The binder covers a stretch of beta strands and neighbouring loops on the PRC barrel domain of ribosome maturation factor RimM from Francisella tularensis subsp. tularensis. This surface mixes aliphatic and aromatic side chains with acidic ones.

Target sequence: EDEVYFKDLIGCSVKNINNDSFGVVVDIIETDANEVLVCKEDNSEYLIPYVKQYIVSEDLNSKKIVVDWEYDY

The starting binder is an antibody Fv: VH: EVQLVESGGGLVQPGGSLRLSCVASGFTKGTYQYNWVRQAPGKGLEWLSYIYRFVNTTYYADSVKGRFTISRDNAKNSMYLQMNSLRAEDTAVYYCVRKWLILEPPFPLAYSYSWGQGTLVTVSS VL: DIVMTQSPLSLPVTPGEPASISCRSSQSLKSKPRNYLDWYLQKPGQSPQLLIYLASKRASGVPDRFSGSGSGTDFTLKISRVEAEDVGVYYCMQSFSGYTFGQGTRLEIK

Co-folded model of the target and the binder:
Amino acid sequence: EDEVYFKDLIGCSVKNINNDSFGVVVDIIETDANEVLVCKEDNSEYLIPYVKQYIVSEDLNSKKIVVDWEYDY
Amino acid sequence: EVQLVESGGGLVQPGGSLRLSCVASGFTKGTYQYNWVRQAPGKGLEWLSYIYRFVNTTYYADSVKGRFTISRDNAKNSMYLQMNSLRAEDTAVYYCVRKWLILEPPFPLAYSYSWGQGTLVTVSS
Amino acid sequence: DIVMTQSPLSLPVTPGEPASISCRSSQSLKSKPRNYLDWYLQKPGQSPQLLIYLASKRASGVPDRFSGSGSGTDFTLKISRVEAEDVGVYYCMQSFSGYTFGQGTRLEIK
């Protein structure tokens, strides 16, 4: 698919396919295998791998990311 | 394979200042936070401060807020703790600690810590 | 700061027997089912090592005889069969708001 600049993901709201909120992307962590979104809402912090398996959709114009992820992951 | 080396400890008078340094070497990808933790002789652990790897968000424990300042230099894989207005109660071994991600595909992600060996700070008249 | 209180502070055990350490926080560590509570072991002469994170998840390489449980303000670390290599000081730590350690529990063979 088209290339996405990871810094453009900062500030996107993140929700899963059940409309549960994971807050906002505050950071991107580079690792050996893949980048990881750091999502934060209040005191909760969620680390979501930025890969096709878990990233259902992304709309950078509306600053929205939909993930296949759950709170207890 | 990651090594953290602290330096800058020593003997200092109450009210004095000291600057601790920590250099990370080896595989630094996945780093999430740099942290300072101390352990007074014969006592437990106290988490003092952290700074995120890519943003300047910081945290300070109440015991050091206003007196200690954490900073980092990503180009040098280094972090620092500027300690001012030192008190006898600040006597401790100071550890730098790296919080980083363990990627265990497909999931869940885990985090882990890498600890340095510590540098002793003694505050005594 | 959130105050973390461990019990007991000293825990003599017979090898092969179970051990249990309690940790209580001054406020809830629970947010959106997660419990932001970690357990560490500091073996003699060593830096602390992570055993359990998010109350119940074992860190990489930690034997399955270690388990964590609890929610909200009350947490427990269990060792199903204590071995000689398990001696050291165990700390709980909250990561809900800042980071705060308990006082430590010294586990020793009797």

Numbering runs sequentially along each chain. All structures and binding changes here are computed predictions, not measurements. Each candidate is built on the running best, initially the starting Fv, and compared with it.

The first candidate is light Tyr36Lys, in CDR-L1, where the tyrosine hydrogen-bonds to the backbone of target Glu45. Bearing this substitution, the binder is predicted to bind less strongly. The model cannot place the complex with confidence. Lysine might seem suited to an acidic surface, but a flexible amine is probably a poor substitute for a hydroxyl held in position by a ring.

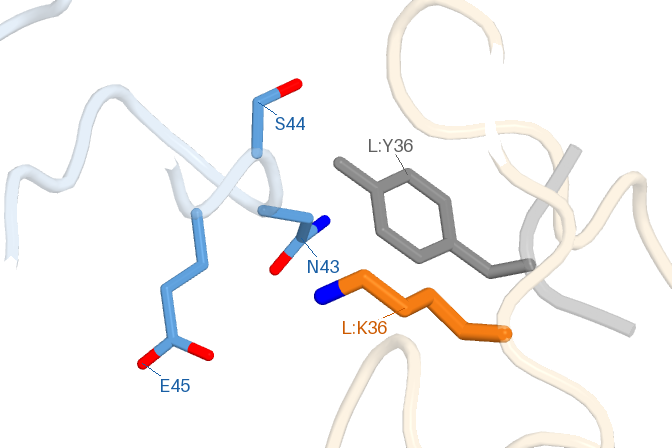
Light Tyr36Lys near target Asn43, Ser44 and Glu45, with the old side chain gray, the new one orange and target residues blue. The close-ups each come from a single predicted structure, whose polar contacts are dashed; a bond that most other predictions lack is treated as absent in the text.

Heavy Gly30Asn alters a CDR-H1 glycine whose backbone hydrogen-bonds to that of target Glu30. The computed verdict is essentially unchanged binding. The asparagine only grazes target Ile29, and heavy Lys29 leaves target Thr31, while light Ser31 and Lys32 gain backbone hydrogen bonds to target Ser44 and Tyr46. Gains and losses may cancel, and the mutation is not kept.

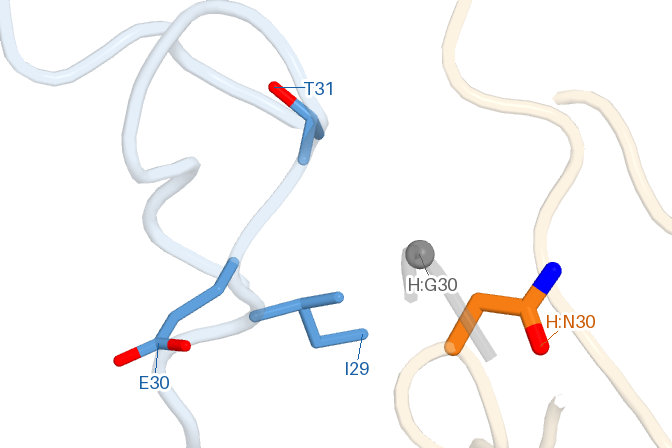
Heavy Gly30Asn beside target Ile29, Glu30 and Thr31.

Heavy Gln33Ser shortens a CDR-H1 residue with no persistent target contact. Once it is in the sequence, predicted affinity is far lower, and no reliable pose emerges. The contacts do not explain this, though the glutamine may support the binding loops from within the antibody.

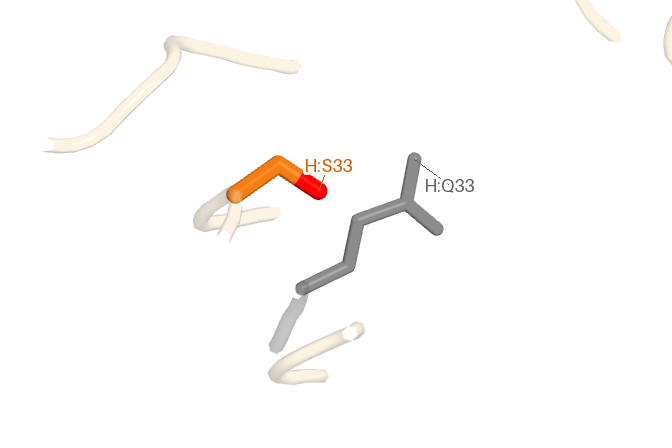
Heavy Gln33Ser, with no target residue near enough to draw.

Next, light Arg34Gln comes with light Tyr36Leu. Both original residues hydrogen-bond to the backbone of target Glu45, and the arginine also reaches that of target Tyr73. Scoring places the pair far below the running best in predicted binding. The docking becomes uncertain. Disturbing both backbone anchors is a plausible cause, but their shares cannot be separated.

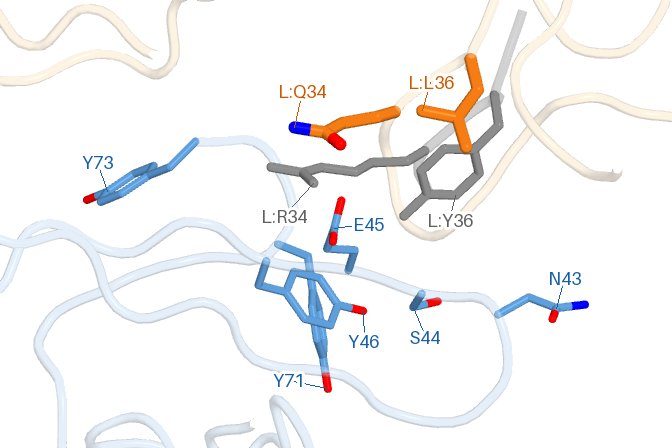
Light Arg34Gln and Tyr36Leu with target Asn43, Ser44, Glu45, Tyr46, Tyr71 and Tyr73.

Heavy Leu109Ile changes a CDR-H3 residue lying against target Val36, Leu47 and Pro49. With this substitution, modelled binding strength stays about the same. Isoleucine covers the same patch, heavy Tyr111 picks up target Leu47, and heavy Lys29 forms a salt bridge with target Glu30. The hydrophobic patch seems indifferent to the branching, and leucine stays.

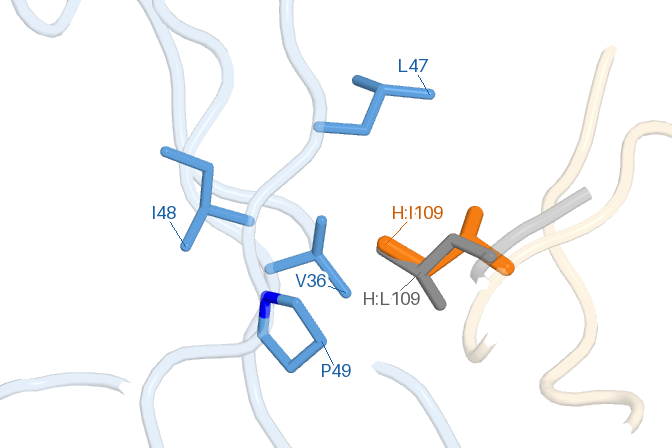
Heavy Leu109Ile against target Val36, Leu47, Ile48 and Pro49.

Light Tyr36Trp returns to the tyrosine that bonds to the target Glu45 backbone. The predicted verdict is greatly reduced binding. No dependable pose is found. Tryptophan is aromatic and can donate a hydrogen bond, but it is bulkier and its donor sits elsewhere, so tyrosine's particular geometry probably matters.

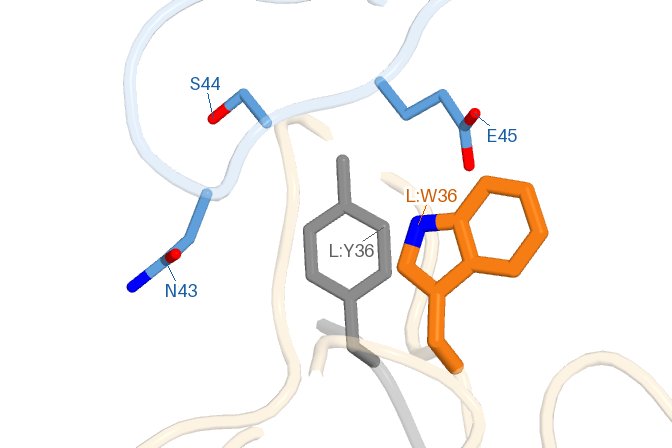
Light Tyr36Trp near target Asn43, Ser44 and Glu45.

Heavy Phe27Ile replaces a CDR-H1 ring resting on target Asp32. With it in the sequence, affinity is expected to be roughly unchanged. Isoleucine makes no lasting contact, while heavy Phe107 gains one with target Pro49. A ring against an aspartate apparently contributes little, and the running best stands.

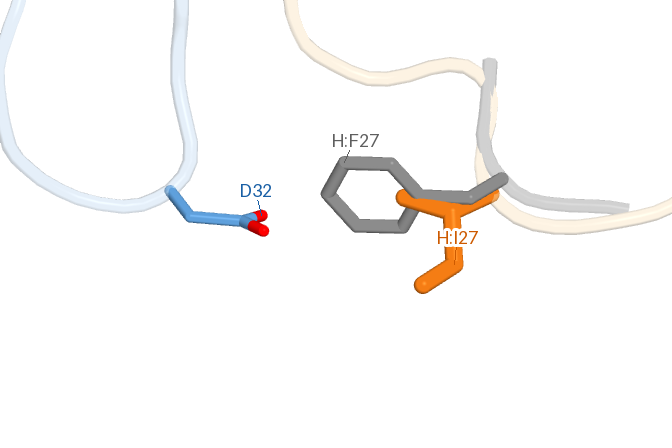
Heavy Phe27Ile beside target Asp32.

Heavy Phe54Leu is in CDR-H2, where the phenylalanine only brushes target Asp27 and Ile28. The prediction places it level with the running best. Leucine touches them just as lightly. Heavy Val55 and Tyr111 gain packing and light Ser31 a backbone hydrogen bond, while light Lys32 leaves target Tyr71. Neither hydrophobe seems to do much here, and the mutation is dropped.

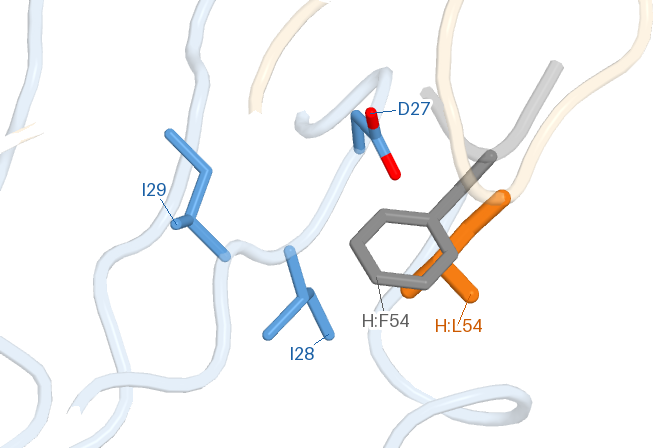
Heavy Phe54Leu near target Asp27, Ile28 and Ile29.

Heavy Tyr52Ile is paired with light Tyr36Ala. The heavy tyrosine, in CDR-H2, skims target Asp27, Lys40 and Glu45, and the light one bonds to the Glu45 backbone. Bearing both, the binder is predicted to bind less strongly. Its placement is unresolved. Losing light Tyr36 could be enough, given the earlier candidates, so this says little about heavy Tyr52.

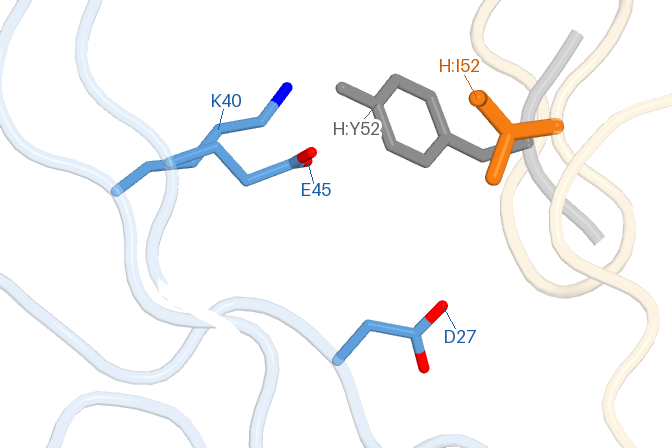
Heavy Tyr52Ile with target Asp27, Lys40 and Glu45.

Heavy Phe54Ile revisits the ring at the fringe of target Asp27 and Ile28. The modelled verdict is little change in binding. Isoleucine also makes only glancing contact. Heavy Leu101 and Tyr111 gain target Leu47 and heavy Val55 gains Asp27, while heavy Leu109 loses Pro49. Another nonpolar shape appears to offer nothing extra, so phenylalanine remains.

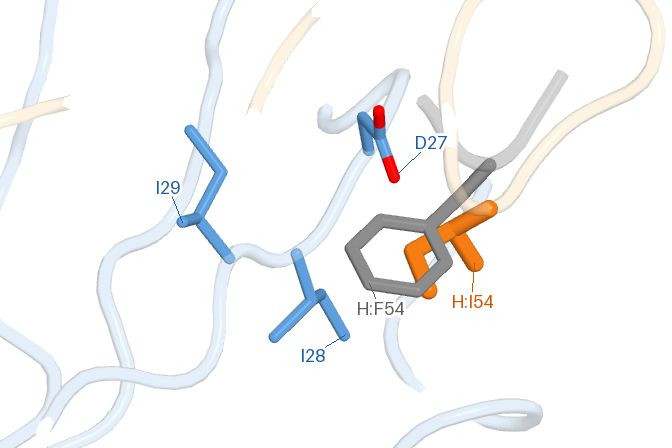
Heavy Phe54Ile near target Asp27, Ile28 and Ile29.

Light Ser31Lys and Tyr36Met replace residues that hydrogen-bond to target Ser44 and the Glu45 backbone, respectively. Once both are in, computed affinity is much lower. The model settles on no trustworthy arrangement. Methionine cannot reproduce the tyrosine's bond, and lysine may be too long for the serine's place, but neither effect is isolated.

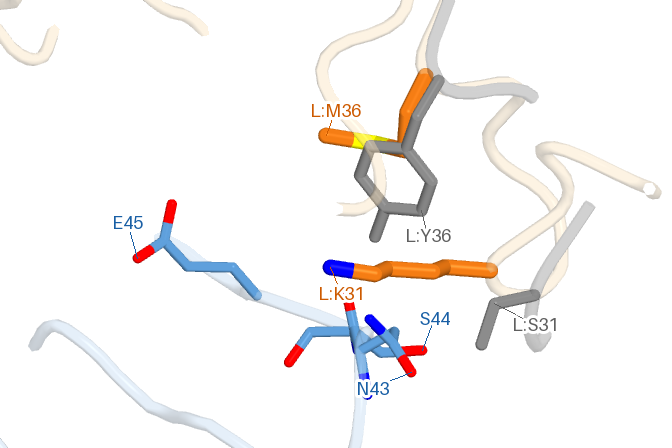
Light Ser31Lys and Tyr36Met laid onto the earlier design's pose, with target Asn43, Ser44 and Glu45.

Heavy Phe54Asn puts an amide where the ring lightly meets target Asp27 and Ile28. Scoring puts its predicted binding above the running best, and it is carried forward. The asparagine sits against Asp27 and hydrogen-bonds both to it and to the Ile28 backbone. This strand edge probably rewards a polar partner, which would explain why leucine and isoleucine make no difference.

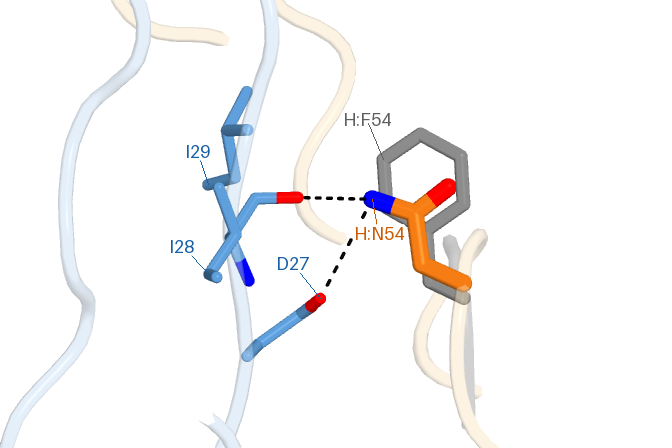
Heavy Phe54Asn near target Asp27, Ile28 and Ile29.

Heavy Pro108Val swaps a CDR-H3 proline that has no consistent target contact. Carrying it, the binder is predicted to bind about as strongly as before. Valine makes no steady contact either, and heavy Asn54 loses its packing against target Asp27. The loop seems not to need proline's rigidity, but the mutation is not adopted.

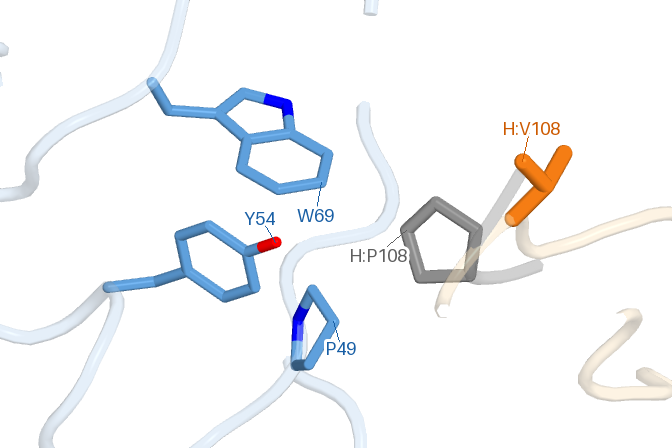
Heavy Pro108Val with target Pro49, Tyr54 and Trp69.

Heavy Gly30Asn now comes up alongside heavy Asn54, again replacing the glycine paired with the target Glu30 backbone. The predicted verdict is improved binding, making this the running best. Asn30 only skirts target Ile29 and Glu30. Heavy Tyr111 gains packing on target Glu45 and light Arg34 bonds to the target Tyr71 backbone, while heavy Asn54 lets go of Asp27. These contacts give no clear reason for the gain. Since the same mutation was neutral earlier, its value may depend on heavy Asn54.

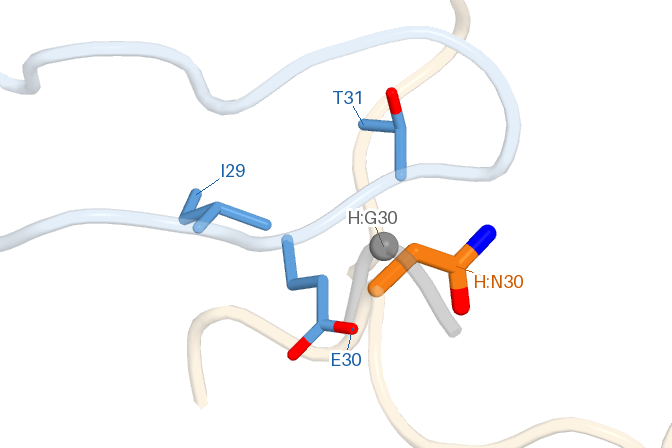
Heavy Gly30Asn beside target Ile29, Glu30 and Thr31.

Heavy Leu109Ile and Tyr111Arg come together in CDR-H3. The leucine covers target Val36, Leu47 and Pro49, while the tyrosine lies against Glu45 and Leu47 and hydrogen-bonds to Glu45. With both in the sequence, expected affinity is lower. Isoleucine keeps the leucine's contacts, and arginine forms a salt bridge with Glu45 and still touches Leu47. Heavy Asn54 also regains its bond to target Asp27, and heavy Leu103 meets target Asn34. Leu109Ile alone was neutral on an earlier background, so suspicion falls on the arginine, whose salt bridge may not repay the loss of the ring.

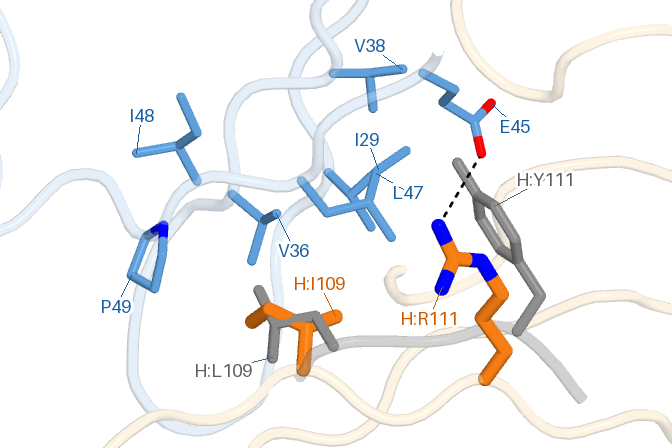
Heavy Leu109Ile and Tyr111Arg with target Ile29, Val36, Val38, Glu45, Leu47 and Pro49.

Heavy Tyr32Phe is combined with heavy Leu109Phe. The CDR-H1 tyrosine contacts target Asp27, Ile29, Val38 and Glu45, hydrogen-bonding to the glutamate, and the leucine sits on Val36, Leu47 and Pro49. Scoring places the pair above the running best in predicted binding, and both are kept. Phe32 retains only Ile29 and Val38, and Phe109 has the same partners as the leucine. A larger ring may fill that patch better, or removing a partly buried hydroxyl may help, but neither mutation is tested alone.

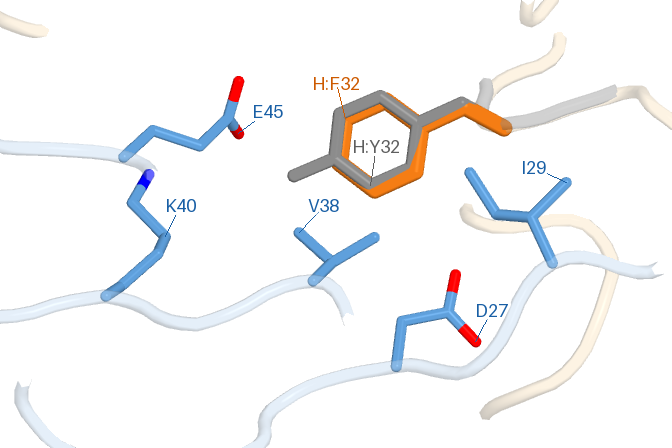
Heavy Tyr32Phe among target Asp27, Ile29, Val38, Lys40 and Glu45.

Heavy Phe107His and Pro108Arg alter neighbours in CDR-H3. The phenylalanine lies against target Tyr54 and Trp69, and the proline by now touches target Tyr73. Bearing both, the binder is predicted to bind more strongly and becomes the running best. The new residues keep those partners, while heavy Asn30 and Phe109 gain target Thr31 and heavy Leu101 gains Leu47. The loop may seat more snugly, and arginine may suit the acidic surroundings, although no new salt bridge appears. Any credit belongs to the pair.

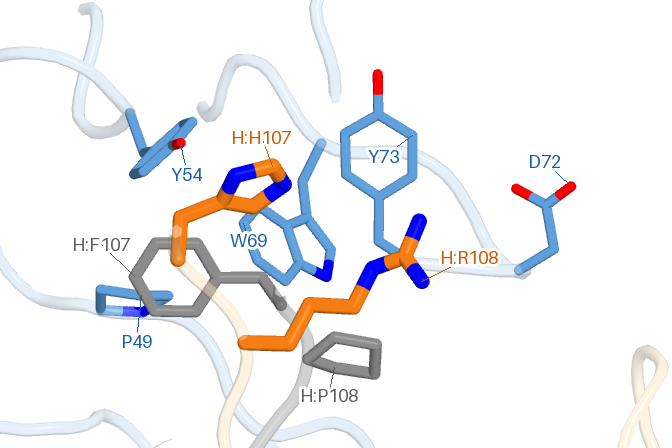
Heavy Phe107His and Pro108Arg with target Pro49, Tyr54, Trp69, Asp72 and Tyr73.

Heavy Phe32Asp and Tyr111Val replace the ring on target Ile29 and Val38 and the tyrosine that bonds to Glu45 and packs against it and Leu47. The computed verdict is sharply reduced binding. No convincing pose remains. Aspartate would bring a negative charge to a hydrophobic spot flanked by acids, and valine lacks tyrosine's reach and hydroxyl, so either could be responsible.

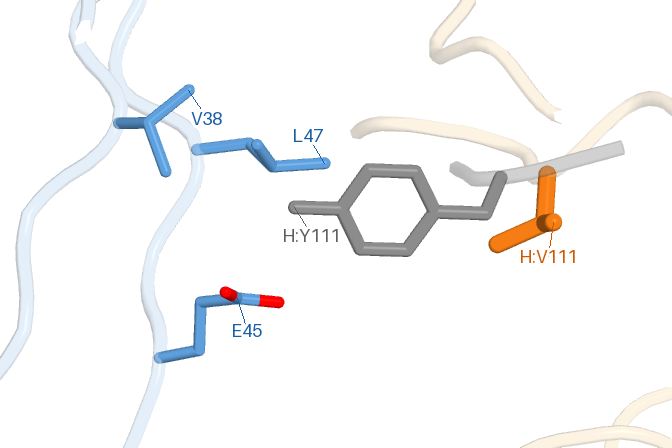
Heavy Tyr111Val laid onto the earlier design's pose, with target Val38, Glu45 and Leu47.

The best design overall carries heavy Gly30Asn, Tyr32Phe, Phe54Asn, Phe107His, Pro108Arg and Leu109Phe, with the light chain unchanged. It is predicted to bind far better than the start, and its interface is modelled with confidence.

Its sequence is: VH: EVQLVESGGGLVQPGGSLRLSCVASGFTKNTFQYNWVRQAPGKGLEWLSYIYRNVNTTYYADSVKGRFTISRDNAKNSMYLQMNSLRAEDTAVYYCVRKWLILEPPHRFAYSYSWGQGTLVTVSS VL: DIVMTQSPLSLPVTPGEPASISCRSSQSLKSKPRNYLDWYLQKPGQSPQLLIYLASKRASGVPDRFSGSGSGTDFTLKISRVEAEDVGVYYCMQSFSGYTFGQGTRLEIK

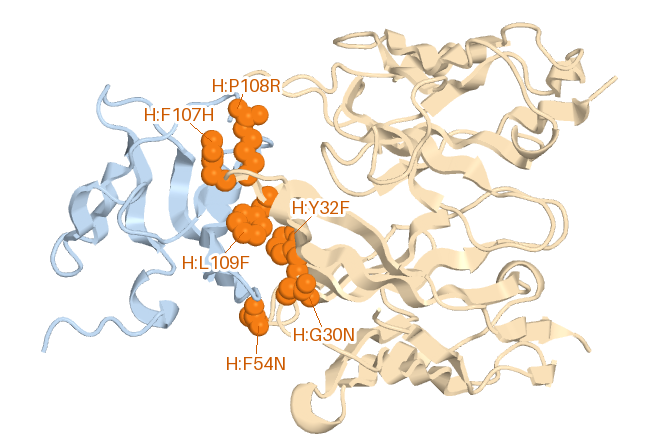
The final complex, with the target pale blue, the binder pale orange and side chains that differ from the start shown as orange spheres.

The predictions favor nonpolar cover for the target's Ile29, Val36, Val38, Leu47 and Pro49, supplied here by heavy Phe32, Leu101 and Phe109. Heavy Tyr111 suits the border of that patch, touching target Leu47 while bonding to Glu45. Target Tyr54 and Trp69 take a ring at heavy 107, with histidine favored in combination with heavy Arg108, which rests on target Tyr73.

Around that core, the predictions favor well-placed hydrogen bonds, often to the target's backbone. Heavy Asn54 reaches target Ile28, and heavy Asn30 pairs with Glu30 through its own backbone. On the light chain, Tyr36 holds target Glu45, Arg34 holds Tyr71 and Tyr73, Ser31 holds Ser44, Phe96 holds Asn43, and Lys32 bonds to Tyr46 and forms a salt bridge with Glu41.

They argue against replacing light Tyr36, since every candidate that does so fares worse, and against trimming heavy Gln33 to serine, despite its lack of contacts. Paired mutations also suggest avoiding an acid at heavy 32 and keeping the ring at heavy 111. Exchanging hydrophobes at heavy 27 or 54 gains nothing in the model, and adding positive charge is no guarantee of better predicted binding, even on this acidic surface.